Interviewer: How does a nanobody grip a surface where acidic and basic side chains crowd around a few greasy ones, and every charge it covers must give up some water? That is the problem at this site on a nucleotidyl transferase of the AbiEii/AbiGii toxin family, from Eisenbergiella.

The target sequence is: MNIPMKIDITTGDEITPRQIDYRYKCMFEEKSVLVKAYTLETILAEKYETVMRRNIGNTRARDFYDLFVLMKIKKNEIRWDILKEAVLATSKKRGSWEELKEYRKIIEEMRESDFLRRVWKKYKEENTYSEGIKFKDTLDTILEIGIMLEK

The starting nanobody is: QVQLVESGGGLVQAGGSLRLSCAASGRTSSINTMGWFRQAPGKEREFVAAIYWNLGVTYYADSVKGRFTISRDNAKNTVYLQMNSLKPEDTAVYYCAAAASDGFFRPQKRYDYWGQGTQVTVSS

Predicted starting complex, target first:
């Protein structure tokens, strides 16, 4: 991350680019009680809509990973009312709202895609932090999101 | 602007085969997905098959799986639909369509450009 200086409220110290990046991450995590309730739902909504919209043509394996991890780690922090509104807003902006109603069919199409399985396999080979996550697990997570949004 | 021209339609006996072609011209470098739709008399236009242009990934409606094959020739900016084991219920006007942005491949409203259609008639 780049300058300018984050000024410590008390000192005005110059902050290096690495310190700015670290402080951004720390501030995000410390303020995430307030910001996560809003930012988390926005992130989930955008990734969920994108994965569903791209369907079997999706080459962005990271989106499957991110949805899985966020649900595994942050599930209890999700305000489902807010996520539902965020998905509605995102999908209407992108013209996908009506199609998302068929989320179960879309997920089944993804389960049957040899192409997506190869995309996920390549992602795992290149990203060891994902080694223990099966593609099926990411799709089950996405299905859980869809079910919860329906309620 | 993309223009699509279908060809290859006609009359064929049940069990026969036909190959449709769809030549794209204009700003074809922006095409993300091409597809085939069909409309029988008195029915709504329905999805048949799609191909993701750069990826080559294909998808088929259940009613045509195993009988129809969509393919592409990128050098000619042309998409083909090979239709085998044709049935009378395959009788329809077939339309080629192209979408410039990513998106769902089944809804006809996602496709930005359309050909004028070619008639396929399957006699029993």
């Amino acid at each position: 991350m780049n300058i300018p200086m984050k000024i410590d409220i008390t000192t005005g110290d110059e902050i290096t680019p690495r310190q700015i990046d670290y402080r951004y991450k720390c501030m995000f995590e410390e303020k995430s009680v307030l910001v996560k309730a809003y930012t988390l739902e926005t992130i989930l909504a955008e990734k969920y809509e994108t994965v569903m919209r791209r369907n079997i043509g999706n080459t962005r394996a990271r989106d499957f990973y991110d949805l899985f991890v966020l649900m595994k780690i942050k599930k209890n922090e999700i305000r489902w009312d807010i996520l539902k509104e965020a998905v509605l807003a995102t999908s209407k902006k992108r013209g996908s709202w009506e199609e998302l109603k068929e989320y179960r069919k879309i997920i089944e199409e993804m389960r049957e895609s040899d192409f997506l399985r190869r995309v996920w396999k390549k992602y795992k080979e290149e990203n060891t932090y994902s080694e223990g996550i099966k593609f099926k697990d990411t799709l089950d997570t996405i299905l859980e999101i869809g079910i919860m949004l329906e309620k | 602007q993309v223009q699509l021209v279908e060809s290859g339609g006609g009359l064929v006996q049940a069990g026969g085969s036909l190959r449709l072609s769809c030549a794209a011209s204009g700003r074809t470098s922006s095409i993300n997905t091409m597809g085939w739709f069909r409309q029988a008399p008195g029915k709504e236009r329905e999805f048949v098959a799609a191909i993701y242009w750069n990826l080559g990934v294909t998808y088929y409606a259940d009613s045509v799986k195993g009988r129809f094959t969509i393919s592409r020739d990128n050098a000619k900016n042309t998409v083909y639909l090979q239709m085998n084991s044709l049935k009378p219920e395959d009788t329809a006007v077939y339309y080629c369509a192209a979408a410039a942005s990513d998106g769902f491949f089944r809804p006809q409203k996602r496709y930005d450009y359309w050909g004028q259609g070619t008639q396929v008639t399957v006699s029993s």

Designer: The structures and binding effects are all model predictions, so experiments might show something different. Numbering runs sequentially along each chain, with no antibody scheme. The target's helices carry R53, R54, E99, E109, E112 and F115, while N55, I56, G57 and T59 lie in a loop. The starting binder meets them with CDR2 and CDR3. Each design is compared with the baseline, the best binder so far.

Interviewer: What happens with T to V at position 33 and A to K at position 99?

Designer: Neither binder residue, in CDR1 and CDR3 respectively, has a steady contact with the target. The modelled interface improves, and both substitutions enter the baseline. The new residues make no steady contact either, but the pose shifts. Binder F104 reaches target R54, and binder F105 meets target M52 and forms a backbone hydrogen bond with R53. Meanwhile binder D102 loses its salt bridges and binder Y59 its hydrogen bond. The contacts do not readily explain the gain.

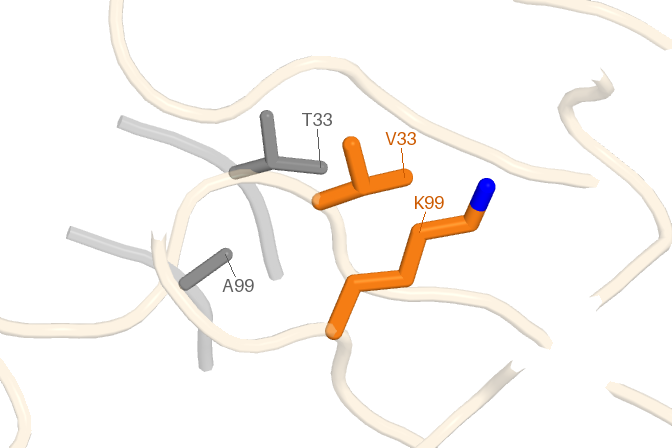
T to V at position 33 and A to K at position 99, with old side chains gray and new ones orange; target residues, blue in close-ups, are too distant to appear. In every panel, a dashed line is a polar contact in that particular model; some don't hold up in repeat predictions, and the text doesn't count them.

Interviewer: And Y to K at position 59 with F to E at position 104?

Designer: Y59 in CDR2 rests against target I56 and E109, and F104 in CDR3 against target R53 and R54. The modelled interface deteriorates sharply, so the baseline stays. No reliable pose emerges. The new charges look complementary to those neighbours, but probably cannot replace the packing of aromatic rings.

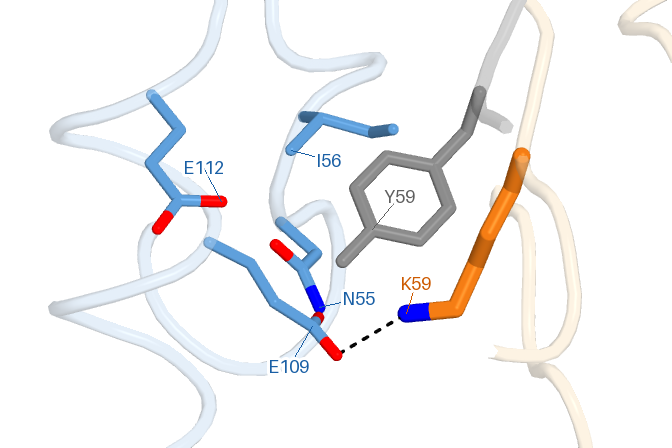
Y to K at position 59, beside target N55, I56, E109 and E112.

Interviewer: What about G to Y at position 103 and P to S at position 107?

Designer: Both are in CDR3, where G103 has no lasting contact and P107 lies against target E109. Here the modelled interface improves greatly, and both are carried forward. Binder Y103 packs against target R53 and R54, and binder S107 hydrogen-bonds to target E99. The pose shifts, bringing binder L55 to target F115, and binder Y59 and K65 to target E112, while the recent gains at binder F104 and F105 disappear. A tyrosine ring plausibly suits the broad surfaces of arginines, though either substitution could be responsible.

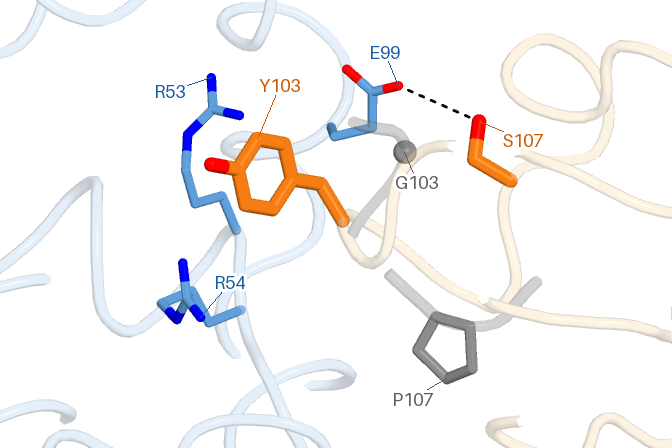
G to Y at position 103 and P to S at position 107, near target R53, R54 and E99, with the old binder laid onto the new pose.

Interviewer: How about T to I at position 58 and D to E at position 102?

Designer: T58 in CDR2 only grazes target I56, as D102 in CDR3 does target R53 and R54. This pair improves the modelled interface and joins the baseline. Binder I58 remains peripheral, but binder E102 forms a salt bridge with target R54. Glutamate's extra methylene likely supplies the reach, although this design does not separate the two effects.

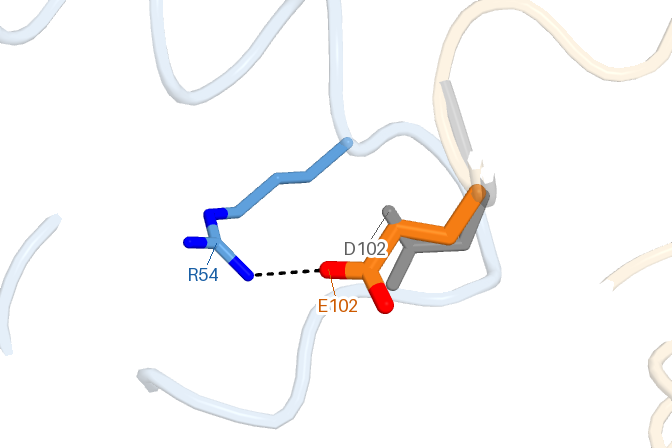
D to E at position 102, beside target R54.

Interviewer: What comes of S to G at position 107 and K to G at position 109?

Designer: Both CDR3 residues hold target E99, the serine by a hydrogen bond and the lysine by a salt bridge. The modelled interface deteriorates badly, and the binder cannot be placed with confidence. Glycines offer that carboxylate no side chain and may also loosen the loop. Neither is kept.

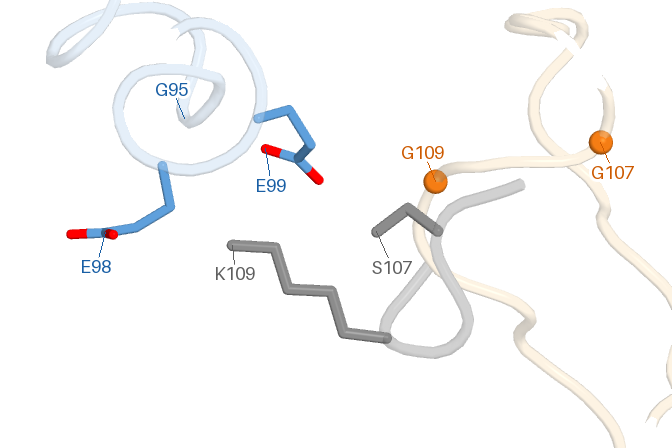
S to G at position 107 and K to G at position 109, laid onto the earlier pose near target G95, E98 and E99.

Interviewer: Suppose we take I to T at position 58 and Y to G at position 103?

Designer: Binder I58 brushes target I56, while binder Y103 covers target R53 and R54. There is a large deterioration in the modelled interface, so the baseline stands. The glycine hardly reaches the arginines, and binder F104 leaves target M52. New polar contacts from binder Y52 and E102 do not compensate. Position 58 stays marginal either way, so the missing ring is the likelier cause.

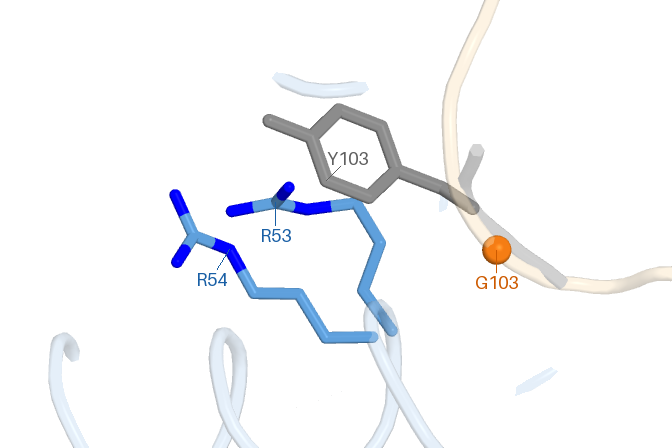
Y to G at position 103, beside target R53 and R54.

Interviewer: And L to N at position 55 with F to R at position 105?

Designer: L55 in CDR2 sits against target G57, T59 and F115, and F105 in CDR3 against target N55, I56 and E109. The modelled interface deteriorates severely, with no dependable pose, and the design is dropped. Polar side chains are presumably costly to bury where these hydrophobic ones fit.

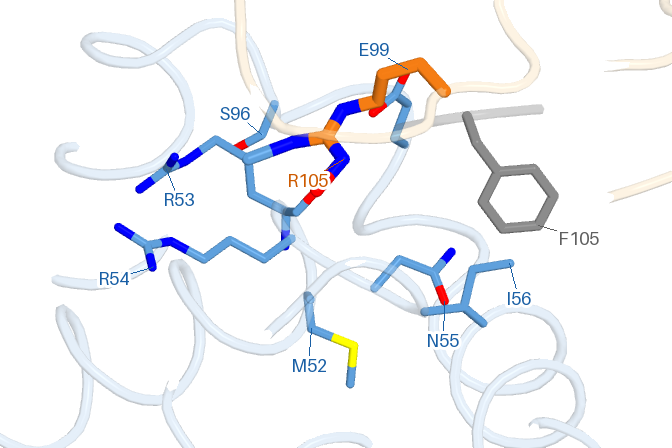
F to R at position 105, with target residues including M52, R53, N55 and I56.

Interviewer: What about L to I at position 55 and Y to G at position 103?

Designer: The leucine touches target G57, T59 and F115, and the tyrosine target R53 and R54. Against the baseline, which stays, the modelled interface deteriorates greatly. Isoleucine keeps target G57 and F115 but misses T59, glycine only skims the arginines, and binder Y59 loses its hydrogen bond to target E112. Both designs that remove binder Y103 fare poorly, which suggests the ring matters and leaves the isoleucine's cost uncertain.

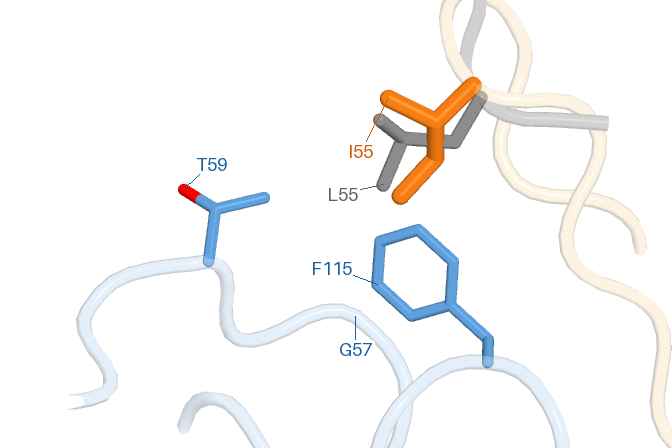
L to I at position 55, beside target G57, T59 and F115.

Interviewer: How do F to L at position 105 and R to M at position 106 fare?

Designer: Binder F105 contacts target N55, I56 and E109. Its CDR3 neighbour R106 lies along target K105 and forms salt bridges with target E102 and E109. The modelled interface deteriorates steeply, and neither is retained. Leucine keeps only target I56, and methionine only packing against target E109. Binder Y103 gains a hydrogen bond to target R53, but binder K109 loses its bridge to target E99. Reduced packing and lost charge pairing probably both contribute.

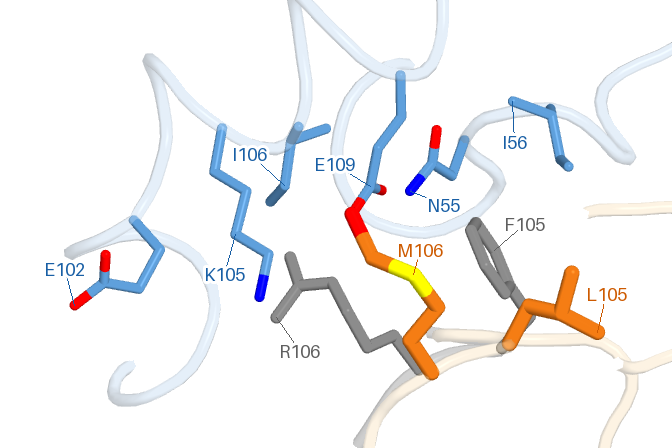
F to L at position 105 and R to M at position 106, near target N55, I56, E102, K105 and E109.

Interviewer: And R to Q at position 106 with S to K at position 107?

Designer: The arginine pairs with target E102 and E109, and the serine bonds to target E99. The modelled interface deteriorates heavily and the pose becomes uncertain, so the baseline holds. Glutamine cannot form salt bridges, and lysine, despite its suitable charge, may be too long for the serine's place.

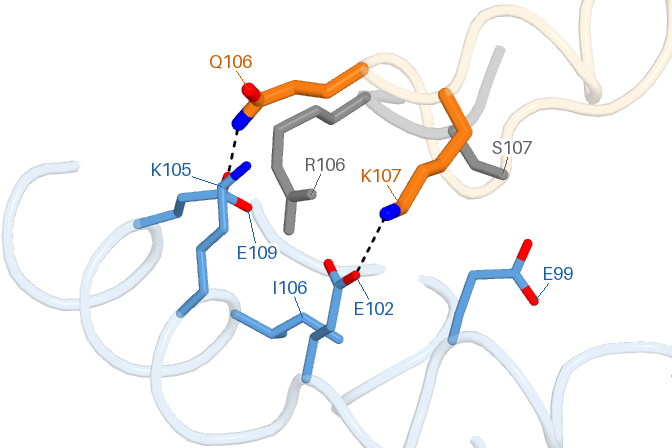
R to Q at position 106 and S to K at position 107, near target E99, E102, K105 and E109.

Interviewer: What follows from Y to D at position 52 and R to N at position 110?

Designer: Y52 in CDR2 leans on target I56 and G57. R110 in CDR3 bonds to the backbone of target G95 and pairs with target E99, though it sits near the like charge of target R53. A large deterioration of the modelled interface follows, without a trustworthy pose, and the pair is set aside. Any relief from repulsion seems outweighed by lost packing and bonding.

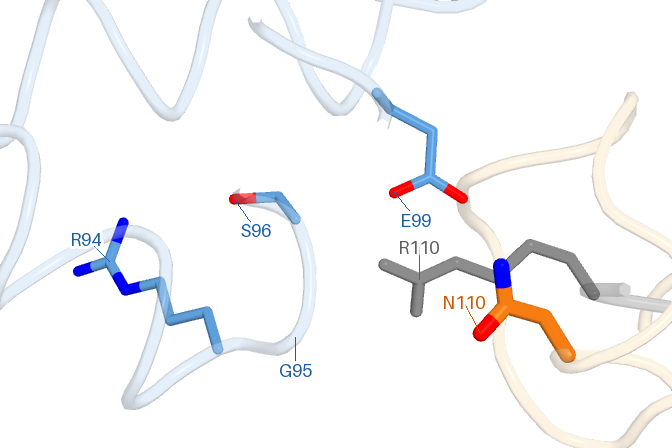
R to N at position 110, beside target R94, G95, S96 and E99.

Interviewer: What about Y to F at position 52 and Y to R at position 59?

Designer: Both tyrosines touch target I56. Binder Y52 also meets target G57, while binder Y59 lies against target E109 and hydrogen-bonds to E112. The modelled interface deteriorates sharply, no pose is convincing, and the baseline stays. Arginine may be a poor substitute for the ring even beside acids, as lysine may be, but the hydroxyl lost at position 52 could matter too.

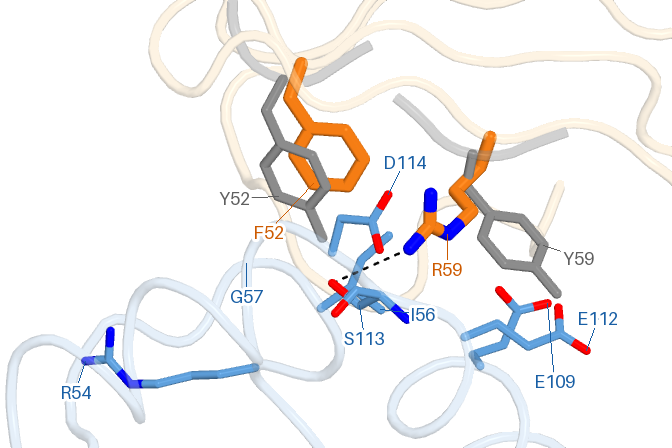
Y to F at position 52 and Y to R at position 59, near target R54, I56, G57, E109 and E112.

Interviewer: And F to I at position 105 with R to S at position 110?

Designer: The phenylalanine rests on target N55, I56 and E109, and the arginine engages target G95 and E99. With these the modelled interface deteriorates greatly, and no reliable placement is found. Neither is kept. Isoleucine probably lacks the ring's flat shape, and serine the arginine's reach and charge.

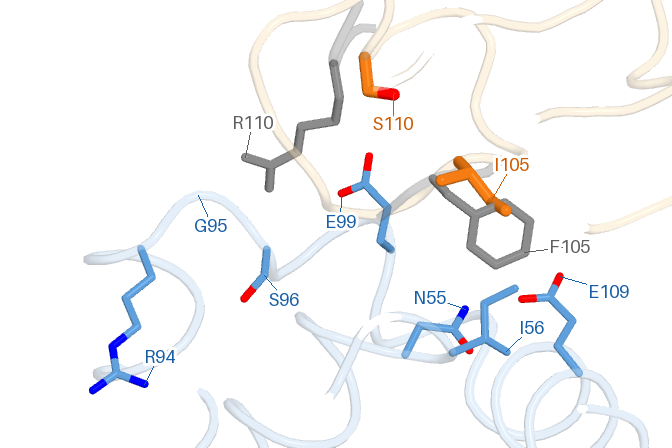
F to I at position 105 and R to S at position 110, near target N55, I56, G95, E99 and E109.

Interviewer: How about L to G at position 55 and E to D at position 102?

Designer: Binder L55 spans target G57, T59 and F115, and binder E102 pairs with target R54. The modelled interface deteriorates badly, leaving the baseline in place. Glycine makes no steady contact, and aspartate scarcely reaches the arginine. Both side chains appear too short, though their shares of the loss are unknown.

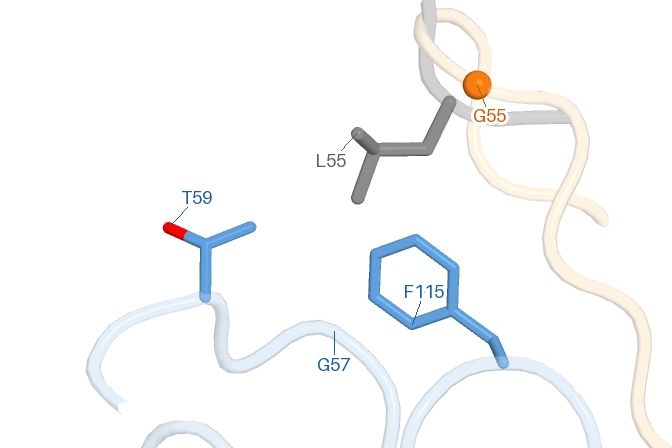
L to G at position 55, beside target G57, T59 and F115.

Interviewer: What happens with Y to E at position 52 and L to D at position 55?

Designer: Together the old residues cover target I56, G57, T59 and F115. The deterioration in the modelled interface is severe, the pose is unresolved, and the design is discarded. This largely nonpolar patch likely gives carboxylates little in return for the water they shed.

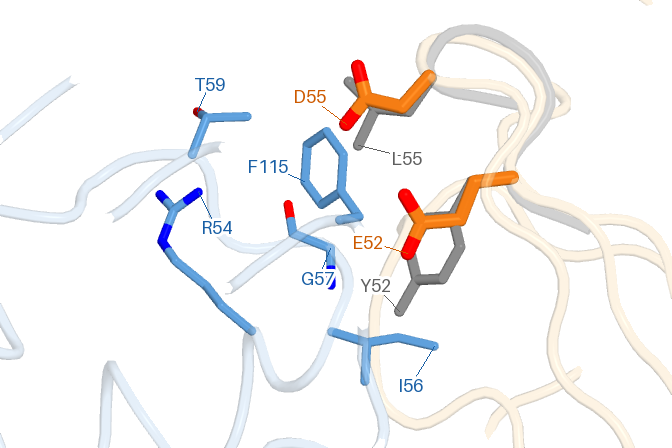
Y to E at position 52 and L to D at position 55, laid onto the earlier pose near target R54, I56, G57, T59 and F115.

Interviewer: And Y to N at position 52 with F to A at position 104?

Designer: Binder Y52 lies on target I56 and G57. Binder F104 nestles among target M52, R53, S96 and E99, its backbone hydrogen-bonded to that of R53. The modelled interface deteriorates greatly, with no credible pose, so the baseline remains. Smaller side chains probably leave both surfaces poorly covered.

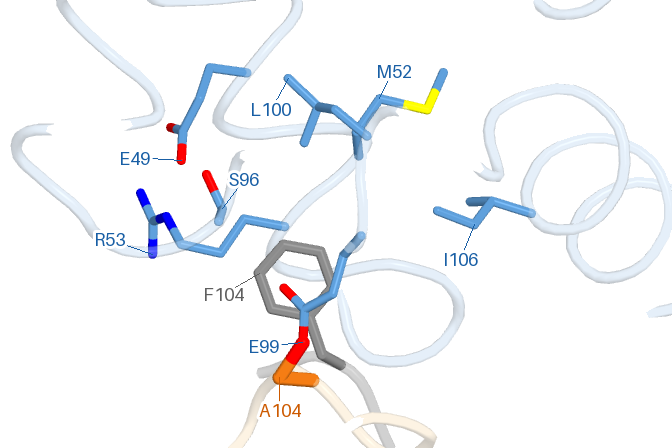
F to A at position 104, with target residues including M52, R53, S96 and E99.

Interviewer: Which design is best overall?

Designer: The baseline carrying V33, I58, K99, E102, Y103 and S107. Its modelled interface improves greatly on the start and is predicted with confidence.

Its sequence is: QVQLVESGGGLVQAGGSLRLSCAASGRTSSINVMGWFRQAPGKEREFVAAIYWNLGVIYYADSVKGRFTISRDNAKNTVYLQMNSLKPEDTAVYYCAAKASEYFFRSQKRYDYWGQGTQVTVSS

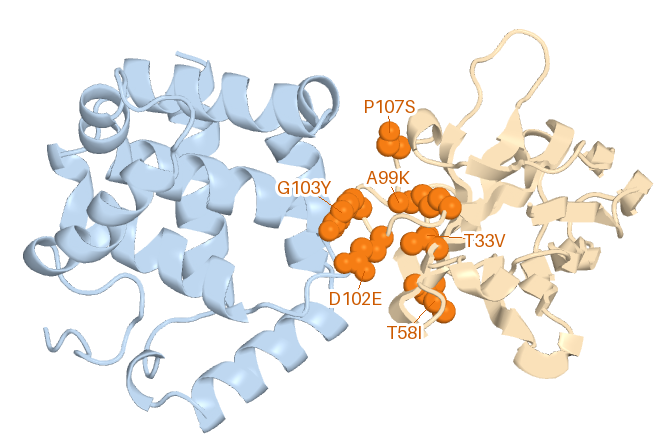
The final complex, with the target pale blue, the binder pale orange and side chains that differ from the start as orange spheres.

Interviewer: So what does this target want from a binder?

Designer: The predictions favor aromatic and hydrophobic packing bordered by well-placed polar groups, although paired substitutions make each position's role an inference. In CDR2, that means Y52, L55 and Y59 over the target's I56 loop and nearby helix. In CDR3, it means rings at positions 103 to 105 against the target stretch from M52 to I56.

Around these, they favor binder E102 for its reach to target R54, binder R106 for target E102 and E109, and binder S107, K109 and R110 around target E99. They argue against trading rings for charges, placing acids on the nonpolar patch, and shortening side chains that reach a partner.